# A helical minibinder against a Campylobacter DUF4406 protein

The surface that the binder covers on its target, a DUF4406 domain-containing protein from Campylobacter, is formed by helices and neighbouring loops. It is rich in lysines, mixed with glutamates, amides and a few hydrophobic side chains. The binder has 84 residues and meets this surface with its second and third helices.

Target sequence: MRIYIASPYEAMLKKGFSLDEVINEAKKGIKKAKNRFSGDDYIFFSPVIEFGKEHKDMPRDEVMNLCFKELSMCNIIYIPNLIQSKNSDGIKAEMEYAKNNSIKIISEI

Starting binder sequence: MSEEERKARDKEILKELEKLRKKALKKFEKGELTDEDFKEWYKAAYDLNDRASEEAQEIINEFVALIDEQEKKYLAEKKKRESQ

This is the structural model for those sequences.
């Protein structure tokens, strides 16, 4: 079962956080997911960890399209309550995509 | 880490948060807010959150929500002033 782990990216960058701090927050999200989805049948995907440094200069809408492509291949989106999760437009867009595509939403926000 | 150690660490973190909250509230009352004030508050909250257990993180995130609300007001006032 493949789980998409939503975490803040631009919401943190706009507030003056470094990319390394954004990645660290995403790692907290993975740790929370591993505690919540215990077992050996889960594959966790973090768009921030996988795309955040490699695509840091890519336009936001192009990165979001990559994120939606990956989310479309997941069974669940998990949304941990991280420092800027409630204020993240990217996470709101991912939640809306999941609703429209019948992807299960497990949210702490 | 033991539950007792975690509770003691969270207690210290929440004491630090209360100091940060009091300083922020004084600044809100003065009304002399800057972009740097908000950046400092977000960074301080992040640093506390990074050390906190999930329970303490929820309380820190309530403070972040307060900062977010004040930032919205600050940015709206700034935009209005710039349009005149």
């Amino acid at each position: 079962m493949r789980i998409y782990i939503a975490s803040p990216y631009e919401a943190m960058l706009k507030k003056g956080f470094s990319l390394d701090e954004v990645i660290n927050e995403a790692k907290k999200g993975i740790k929370k997911a591993k505690n919540r989805f215990s077992g050996d049948d889960y594959i966790f995907f973090s768009p921030v960890i996988e795309f955040g440094k490699e695509h840091k200069d890519m336009p936001r809408d192009e990165v979001m399209n990559l994120c939606f492509k990956e989310l479309s291949m997941c069974n669940i989106i998990y949304i941990p309550n991280l420092i800027q999760s409630k204020n993240s437009d990217g996470i709101k867009a991912e939640m809306e995509y999941a609703k429209n595509n019948s992807i299960k939403i497990i949210s702490e926000i | 880490m033991s539950e007792e150690e975690r509770k003691a660490r969270d207690k210290e973190i929440l004491k630090e948060l209360e100091k940060l909250r009091k300083k922020a509230l004084k600044k809100f009352e003065k009304g002399e807010l800057t972009d740097e004030d908000f950046k400092e508050w977000y960074k301080a909250a992040y640093d506390l959150n990074d050390r906190a257990s999930e329970e303490a993180q929820e309380i820190i995130n309530e403070f972040v929500a307060l900062i977010d609300e004040q930032e919205k007001k600050y940015l709206a006032e700034k935009k209005k002033r710039e349009s005149q």

All structures and binding effects described here are computed predictions, and none has been measured. Each trial mutates the baseline, the best design so far, and is compared with it.

## Helices 2 and 3 across the target surface

Trial 1, Tyr46Trp, scores about level with the baseline and is not retained. The binder's tyrosine, in helix 2, lies against target Met12, Phe17 and Glu21 and hydrogen-bonds to Asn24 and the Glu21 backbone. Tryptophan trades target Met12 for Ile83 and bonds to Glu25 instead, while binder Asp50 loses its bond to Asn24. These exchanges appear to cancel.

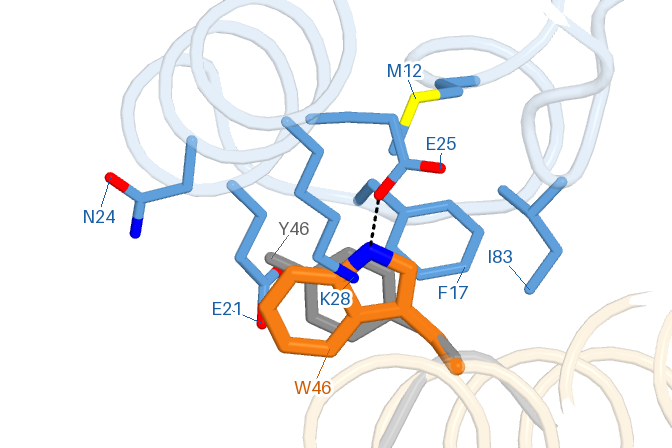
Tyr46Trp, with the old side chain in gray, the new one in orange and target residues, including Met12, Phe17, Glu25 and Ile83, in blue. Only one of the repeated predictions is pictured each time, with dashes for its possible hydrogen bonds; some don't hold up in repeat predictions, and the text doesn't count them.

In trial 2, Ala65Gln brings a predicted gain and enters the baseline. The alanine, in helix 3, has no steady contact with the target, whereas glutamine just reaches target Lys86. A longer polar side chain may suit this loop, although so light a contact hardly explains the result.

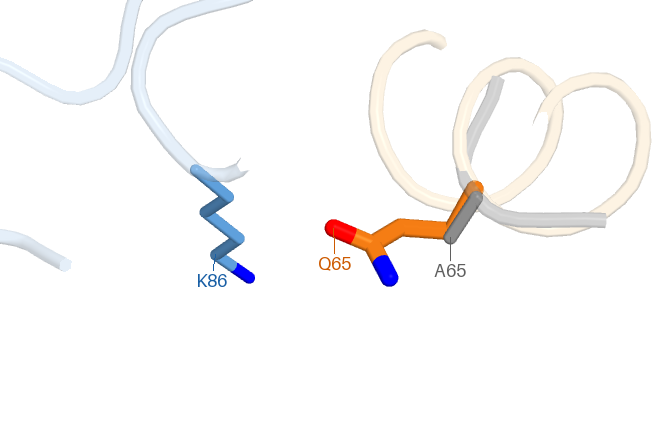
Ala65Gln beside target Lys86.

Trial 3 combines Tyr42Asp/Asp50Glu/Gln57Thr and scores below the baseline, which stays unchanged. Aspartate 42 still touches target Lys15 and Phe17, replacing the tyrosine's hydrogen bond to Lys15 with a salt bridge. Glutamate 50 keeps the links to target Asn24 and Lys28 but approaches the like charge of Glu25. Position 57 shifts its faint contact from target Lys32 to Asn81. Repulsion or the missing aromatic ring could be responsible, but the effects are not separated.

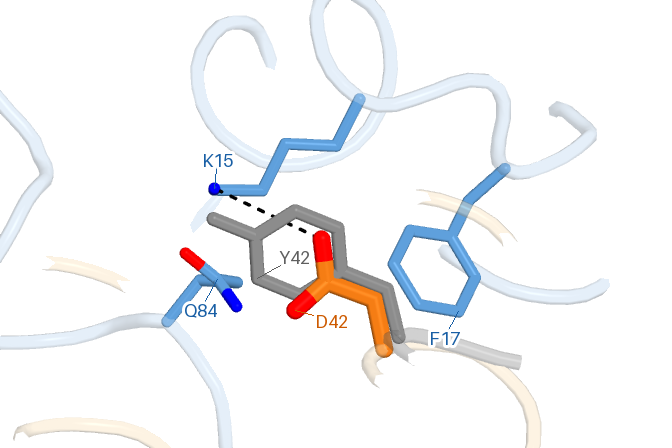
Tyr42Asp with target Lys15, Phe17 and Gln84.

Lys39Glu, in trial 4, makes no appreciable predicted difference and is set aside. The helix 2 lysine only grazes target Lys15, and glutamate likewise grazes Lys15 and Gly16. No salt bridge forms, which may be why reversing the charge matters so little.

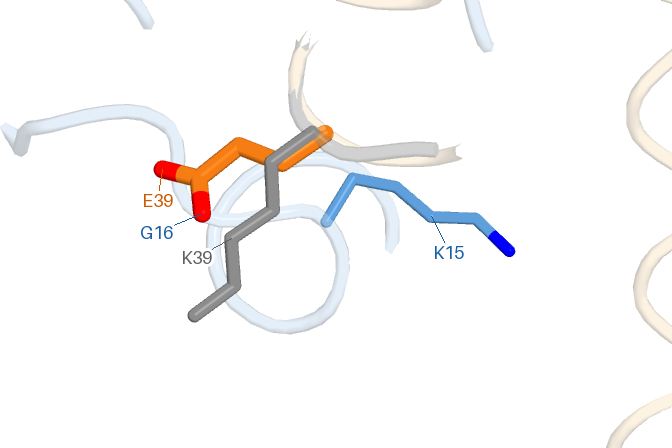
Lys39Glu near target Lys15 and Gly16.

## Around target Lys28 and Lys32

Trial 5, Gln57Tyr, gives a predicted loss and is discarded. In helix 3, glutamine brushes target Lys32, while tyrosine rests against it and binder Glu54 loses its own contact there. Although the binder gains contacts with target Ile83 and Asn87 elsewhere, a bulky ring seems poorly suited to this polar spot.

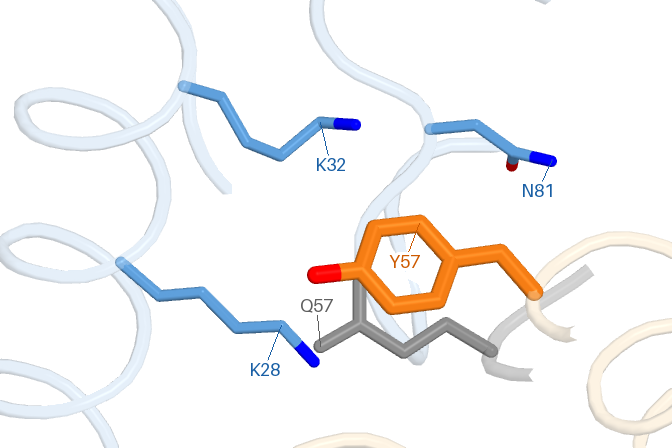
Gln57Tyr among target Lys28, Lys32 and Asn81.

With Asn49Ile/Asp68Asn, trial 6 scores far below the baseline, and neither mutation is kept. Beforehand, binder Asn49 lightly touches target Glu25 and Lys28, and binder Asp68 forms a salt bridge with target Lys15. The variant cannot be placed reliably on the target, so its contacts are unknown. Either a hydrophobic group among charges or the removal of the acid could contribute.

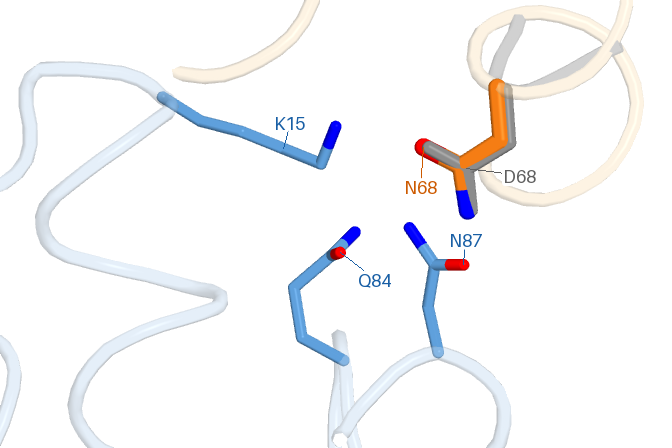
Asp68Asn, with the variant laid onto the earlier design's pose, near target Lys15, Gln84 and Asn87.

Trial 7 introduces Glu54Ser, a predicted gain that is carried forward. Glutamate in this helix 3 position lies against target Lys32 without a salt bridge. Serine hydrogen-bonds to that lysine, and binder Glu58 settles against target Asn81. The small hydroxyl group plausibly meets the lysine with better geometry than the long acid.

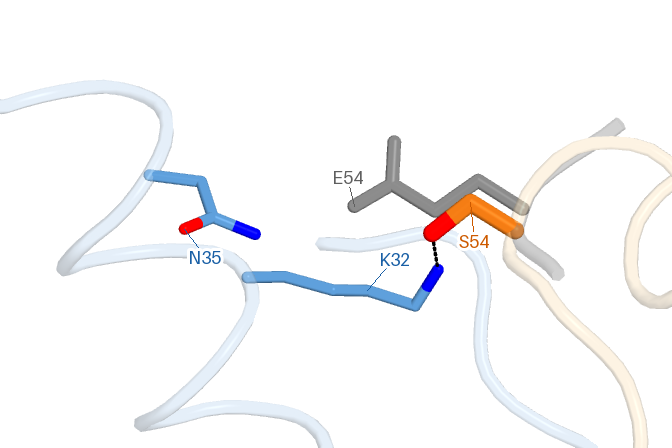
Glu54Ser with target Lys32 and Asn35.

Asp50Asn scores above the baseline in trial 8 and is adopted. Aspartate hydrogen-bonds to target Asn24 and forms a salt bridge with Lys28, whereas asparagine hydrogen-bonds to both. The amide may preserve these partners while removing negative charge near target Glu25, a reading consistent with the glutamate of trial 3.

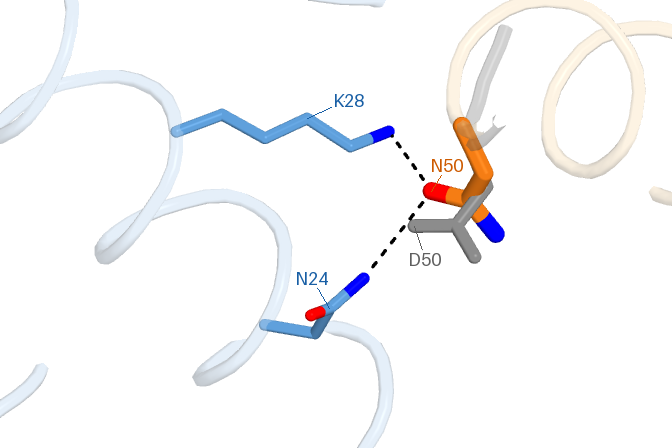
Asp50Asn with target Asn24 and Lys28.

Trial 9, Tyr42Phe/Asn49Val/Glu58Asn, produces a large predicted loss and is dropped. In the baseline, binder Tyr42 and Glu58 hydrogen-bond to target Lys15 and Asn81 respectively, and binder Asn49 skims target Lys28 and Ile83. No dependable pose emerges for the variant. Phenylalanine lacks the tyrosine hydroxyl, and position 49 turns hydrophobic as in trial 6, but no single mutation can be blamed.

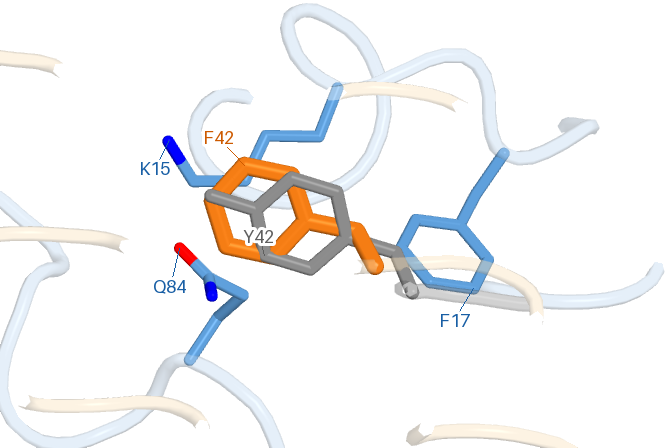
Tyr42Phe beside target Lys15, Phe17 and Gln84.

In trial 10, Ser54Glu scores below the baseline, so serine stays. The restored glutamate contacts target Lys32 without the serine's hydrogen bond and sits near the like charge of target Glu108. Binder Gln57 also loses a bond to Lys32. Together with trial 7, this supports a predicted preference for the small, neutral side chain.

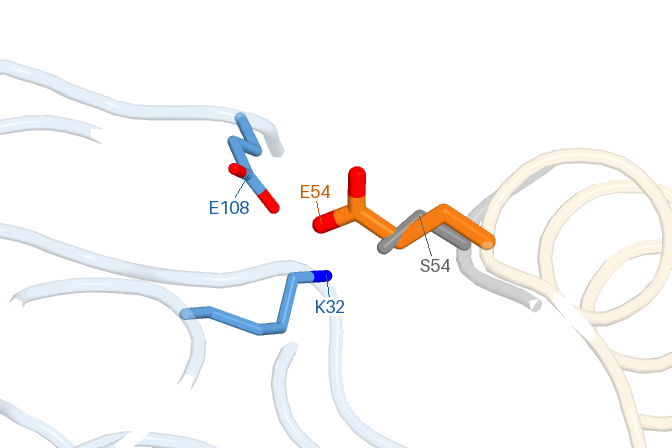
Ser54Glu with target Lys32 and Glu108.

## The patch at target Lys15 and Phe17, and the binder's amino terminus

Trial 11 pairs Asp68Asn/Glu71Asp for a predicted gain, and both join the baseline. Previously, both helix 3 acids form salt bridges with target Lys15. Afterwards, the shorter Asp71 maintains its bridge, while Asn68 keeps a hydrogen bond to target Gln84. One acid may be enough for this lysine, though neither mutation is isolated. Asparagine 68 is tolerated in this setting, which casts more suspicion on Asn49Ile in trial 6.

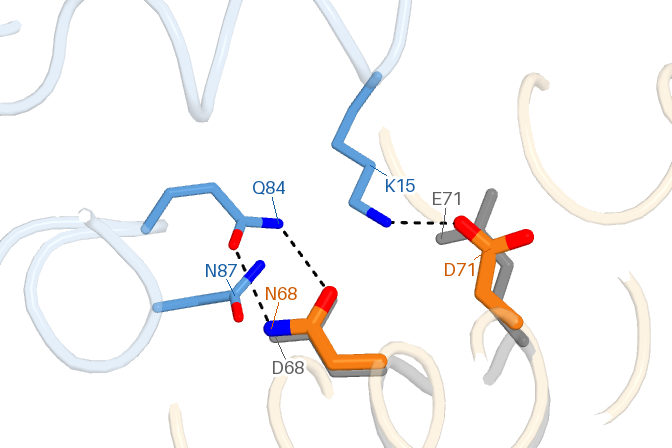
Asp68Asn/Glu71Asp with target Lys15, Gln84 and Asn87.

Tyr42Trp/Lys43Glu, in trial 12, scores far below the baseline and is rejected. Tryptophan still lies against target Lys15 and Phe17 but lacks the hydrogen bond to Lys15. At position 43, a salt bridge with target Glu21 gives way to neighbouring negative charges. Binder Ser54 and Gln57 also lose their bonds to target Lys32. Repulsion is a plausible cause, although the larger ring may share responsibility.

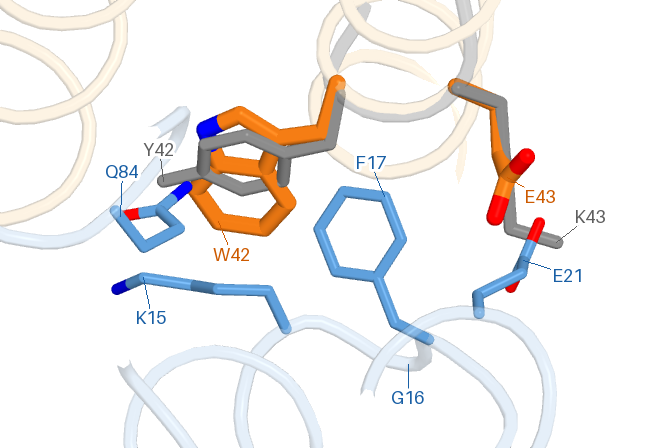
Tyr42Trp/Lys43Glu near target Lys15, Phe17 and Glu21.

Trial 13, Ser2Thr/Glu4Lys, leaves the prediction essentially unchanged and is not carried forward. These positions, in the binder's opening loop and first helix, have no lasting target contact before or after mutation. Binder Tyr42 loses its hydrogen bond to target Lys15 without evident cost.

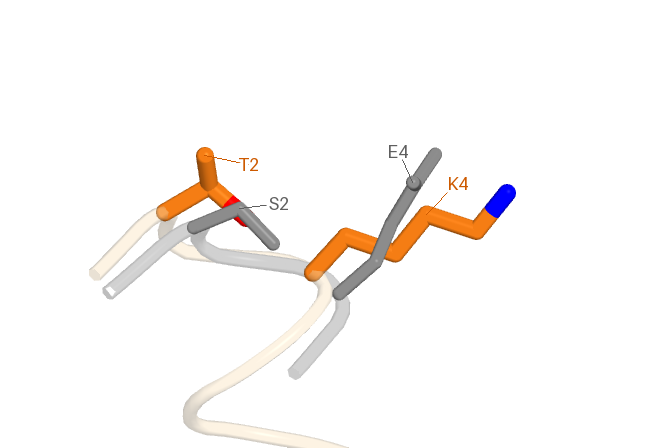
Ser2Thr/Glu4Lys, with no target residue close enough to be drawn.

Trial 14 applies Tyr46Trp to the current baseline and scores on a par with it, so tyrosine remains. Both rings contact target Phe17, Glu21 and Ile83. Tryptophan gives up target Met12 and bonds to Glu25 in place of Asn24. Binder Asn50 also loses Asn24, while binder Asn49 gains a bond to target Lys28. As in trial 1, either aromatic residue seems to serve.

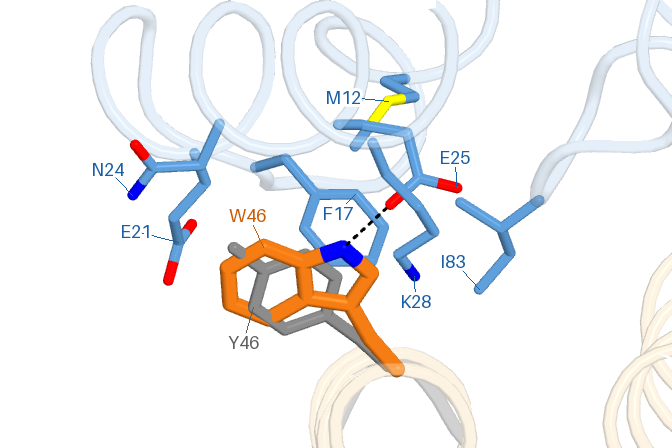
Tyr46Trp among target Met12, Phe17, Glu21, Asn24, Glu25 and Ile83.

## The target loop from Asn81 to Asn87

In trial 15, Asn49Glu/Gln65Arg/Glu69Asp yields a predicted gain and becomes the baseline. Glutamate 49 turns a glancing contact with target Lys28 into a salt bridge, despite lying near Glu25. Position 65 leaves target Lys86, its arginine lying along Asn81 and bonding to the Glu108 backbone. Position 69, previously without a steady partner, now forms a salt bridge with target Lys86.

The pose also shifts. Binder Tyr42 reaches target Ile83 and bonds to Gln84 instead of Lys15, binder Tyr46 leaves target Met12, and binder Ser54 loses its bond to target Lys32. Better charge pairing may underlie the gain, but the credit belongs to the combination.

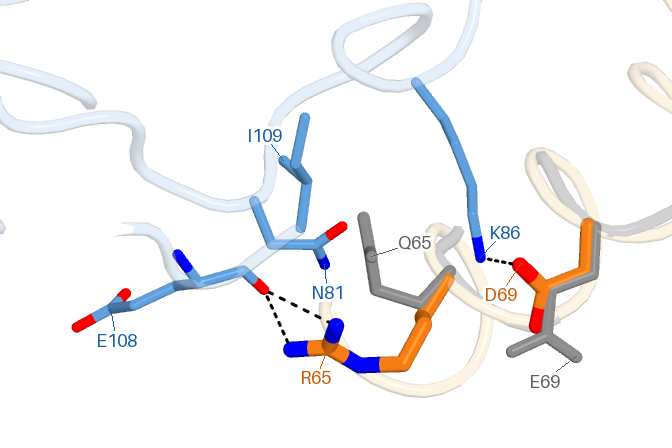
Gln65Arg/Glu69Asp, with the old binder laid onto the new pose, near target Asn81, Lys86, Glu108 and Ile109.

Trial 16, Phe38Gln/Asn61Gln/Asp71Phe, results in a large predicted loss and is not retained. In the baseline, binder Phe38 only brushes target Lys15, while binder Asn61 hydrogen-bonds to target Lys32 and Asn81, with backbone groups taking part. Binder Asp71 pairs with target Lys15 and bonds to Gln84. The variant's placement is too uncertain to assign contacts. Lengthening the amide could disrupt its network, and phenylalanine cannot form a salt bridge, but the causes remain unresolved.

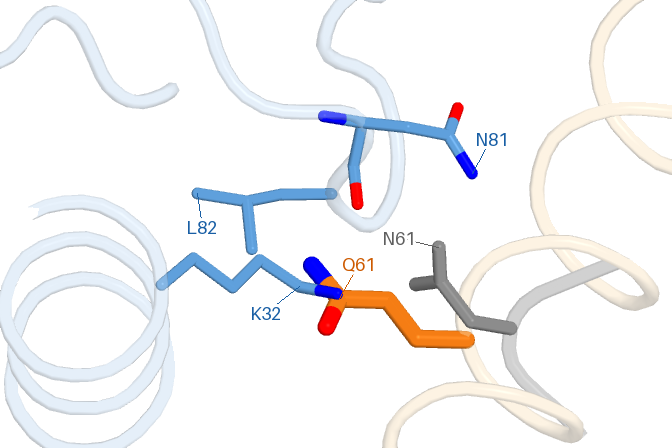
Asn61Gln, with the variant laid onto the earlier design's pose, beside target Lys32, Asn81 and Leu82.

## The interface as a whole

The best design is that of trial 15, which scores far above the start and has a confidently predicted interface. It carries Asn49Glu/Asp50Asn/Glu54Ser/Ala65Arg/Asp68Asn/Glu69Asp/Glu71Asp.

Final binder sequence: MSEEERKARDKEILKELEKLRKKALKKFEKGELTDEDFKEWYKAAYDLENRASSEAQEIINEFVRLINDQDKKYLAEKKKRESQ

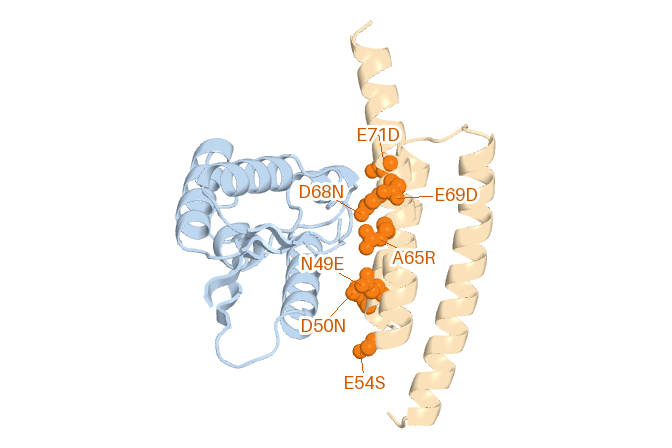
The whole final complex, with the target in pale blue, the binder in pale orange and side chains that differ from the start as orange spheres.

The predictions favor a small hydrophobic centre surrounded by well-matched polar groups. Binder Tyr42 and Tyr46 cover target Phe17 and Ile83, and binder Val64 also rests on Ile83. Tryptophan is comparable at position 46, whereas every replacement at 42 occurs in a losing combination.

Among the binder's polar positions, single mutations support asparagine over aspartate at 50 and serine over glutamate at 54. Binder Asn61 and Asn68 hydrogen-bond to the target loop, and Arg65 reaches the backbone of target Glu108. The favored charge pattern, drawn from combined mutations and modelled contacts, places binder acids at 49, 69 and 71 opposite target Lys28, Lys86 and Lys15, with binder Lys43 opposite target Glu21.

The predictions disfavor tyrosine at binder position 57 and, less certainly, branched hydrophobic residues at 49, an acid at 43, a longer amide at 61 and an aromatic ring at 71. Despite the target's many lysines, they favor a neutral hydrogen-bonding group at several positions where an acid might seem the obvious choice.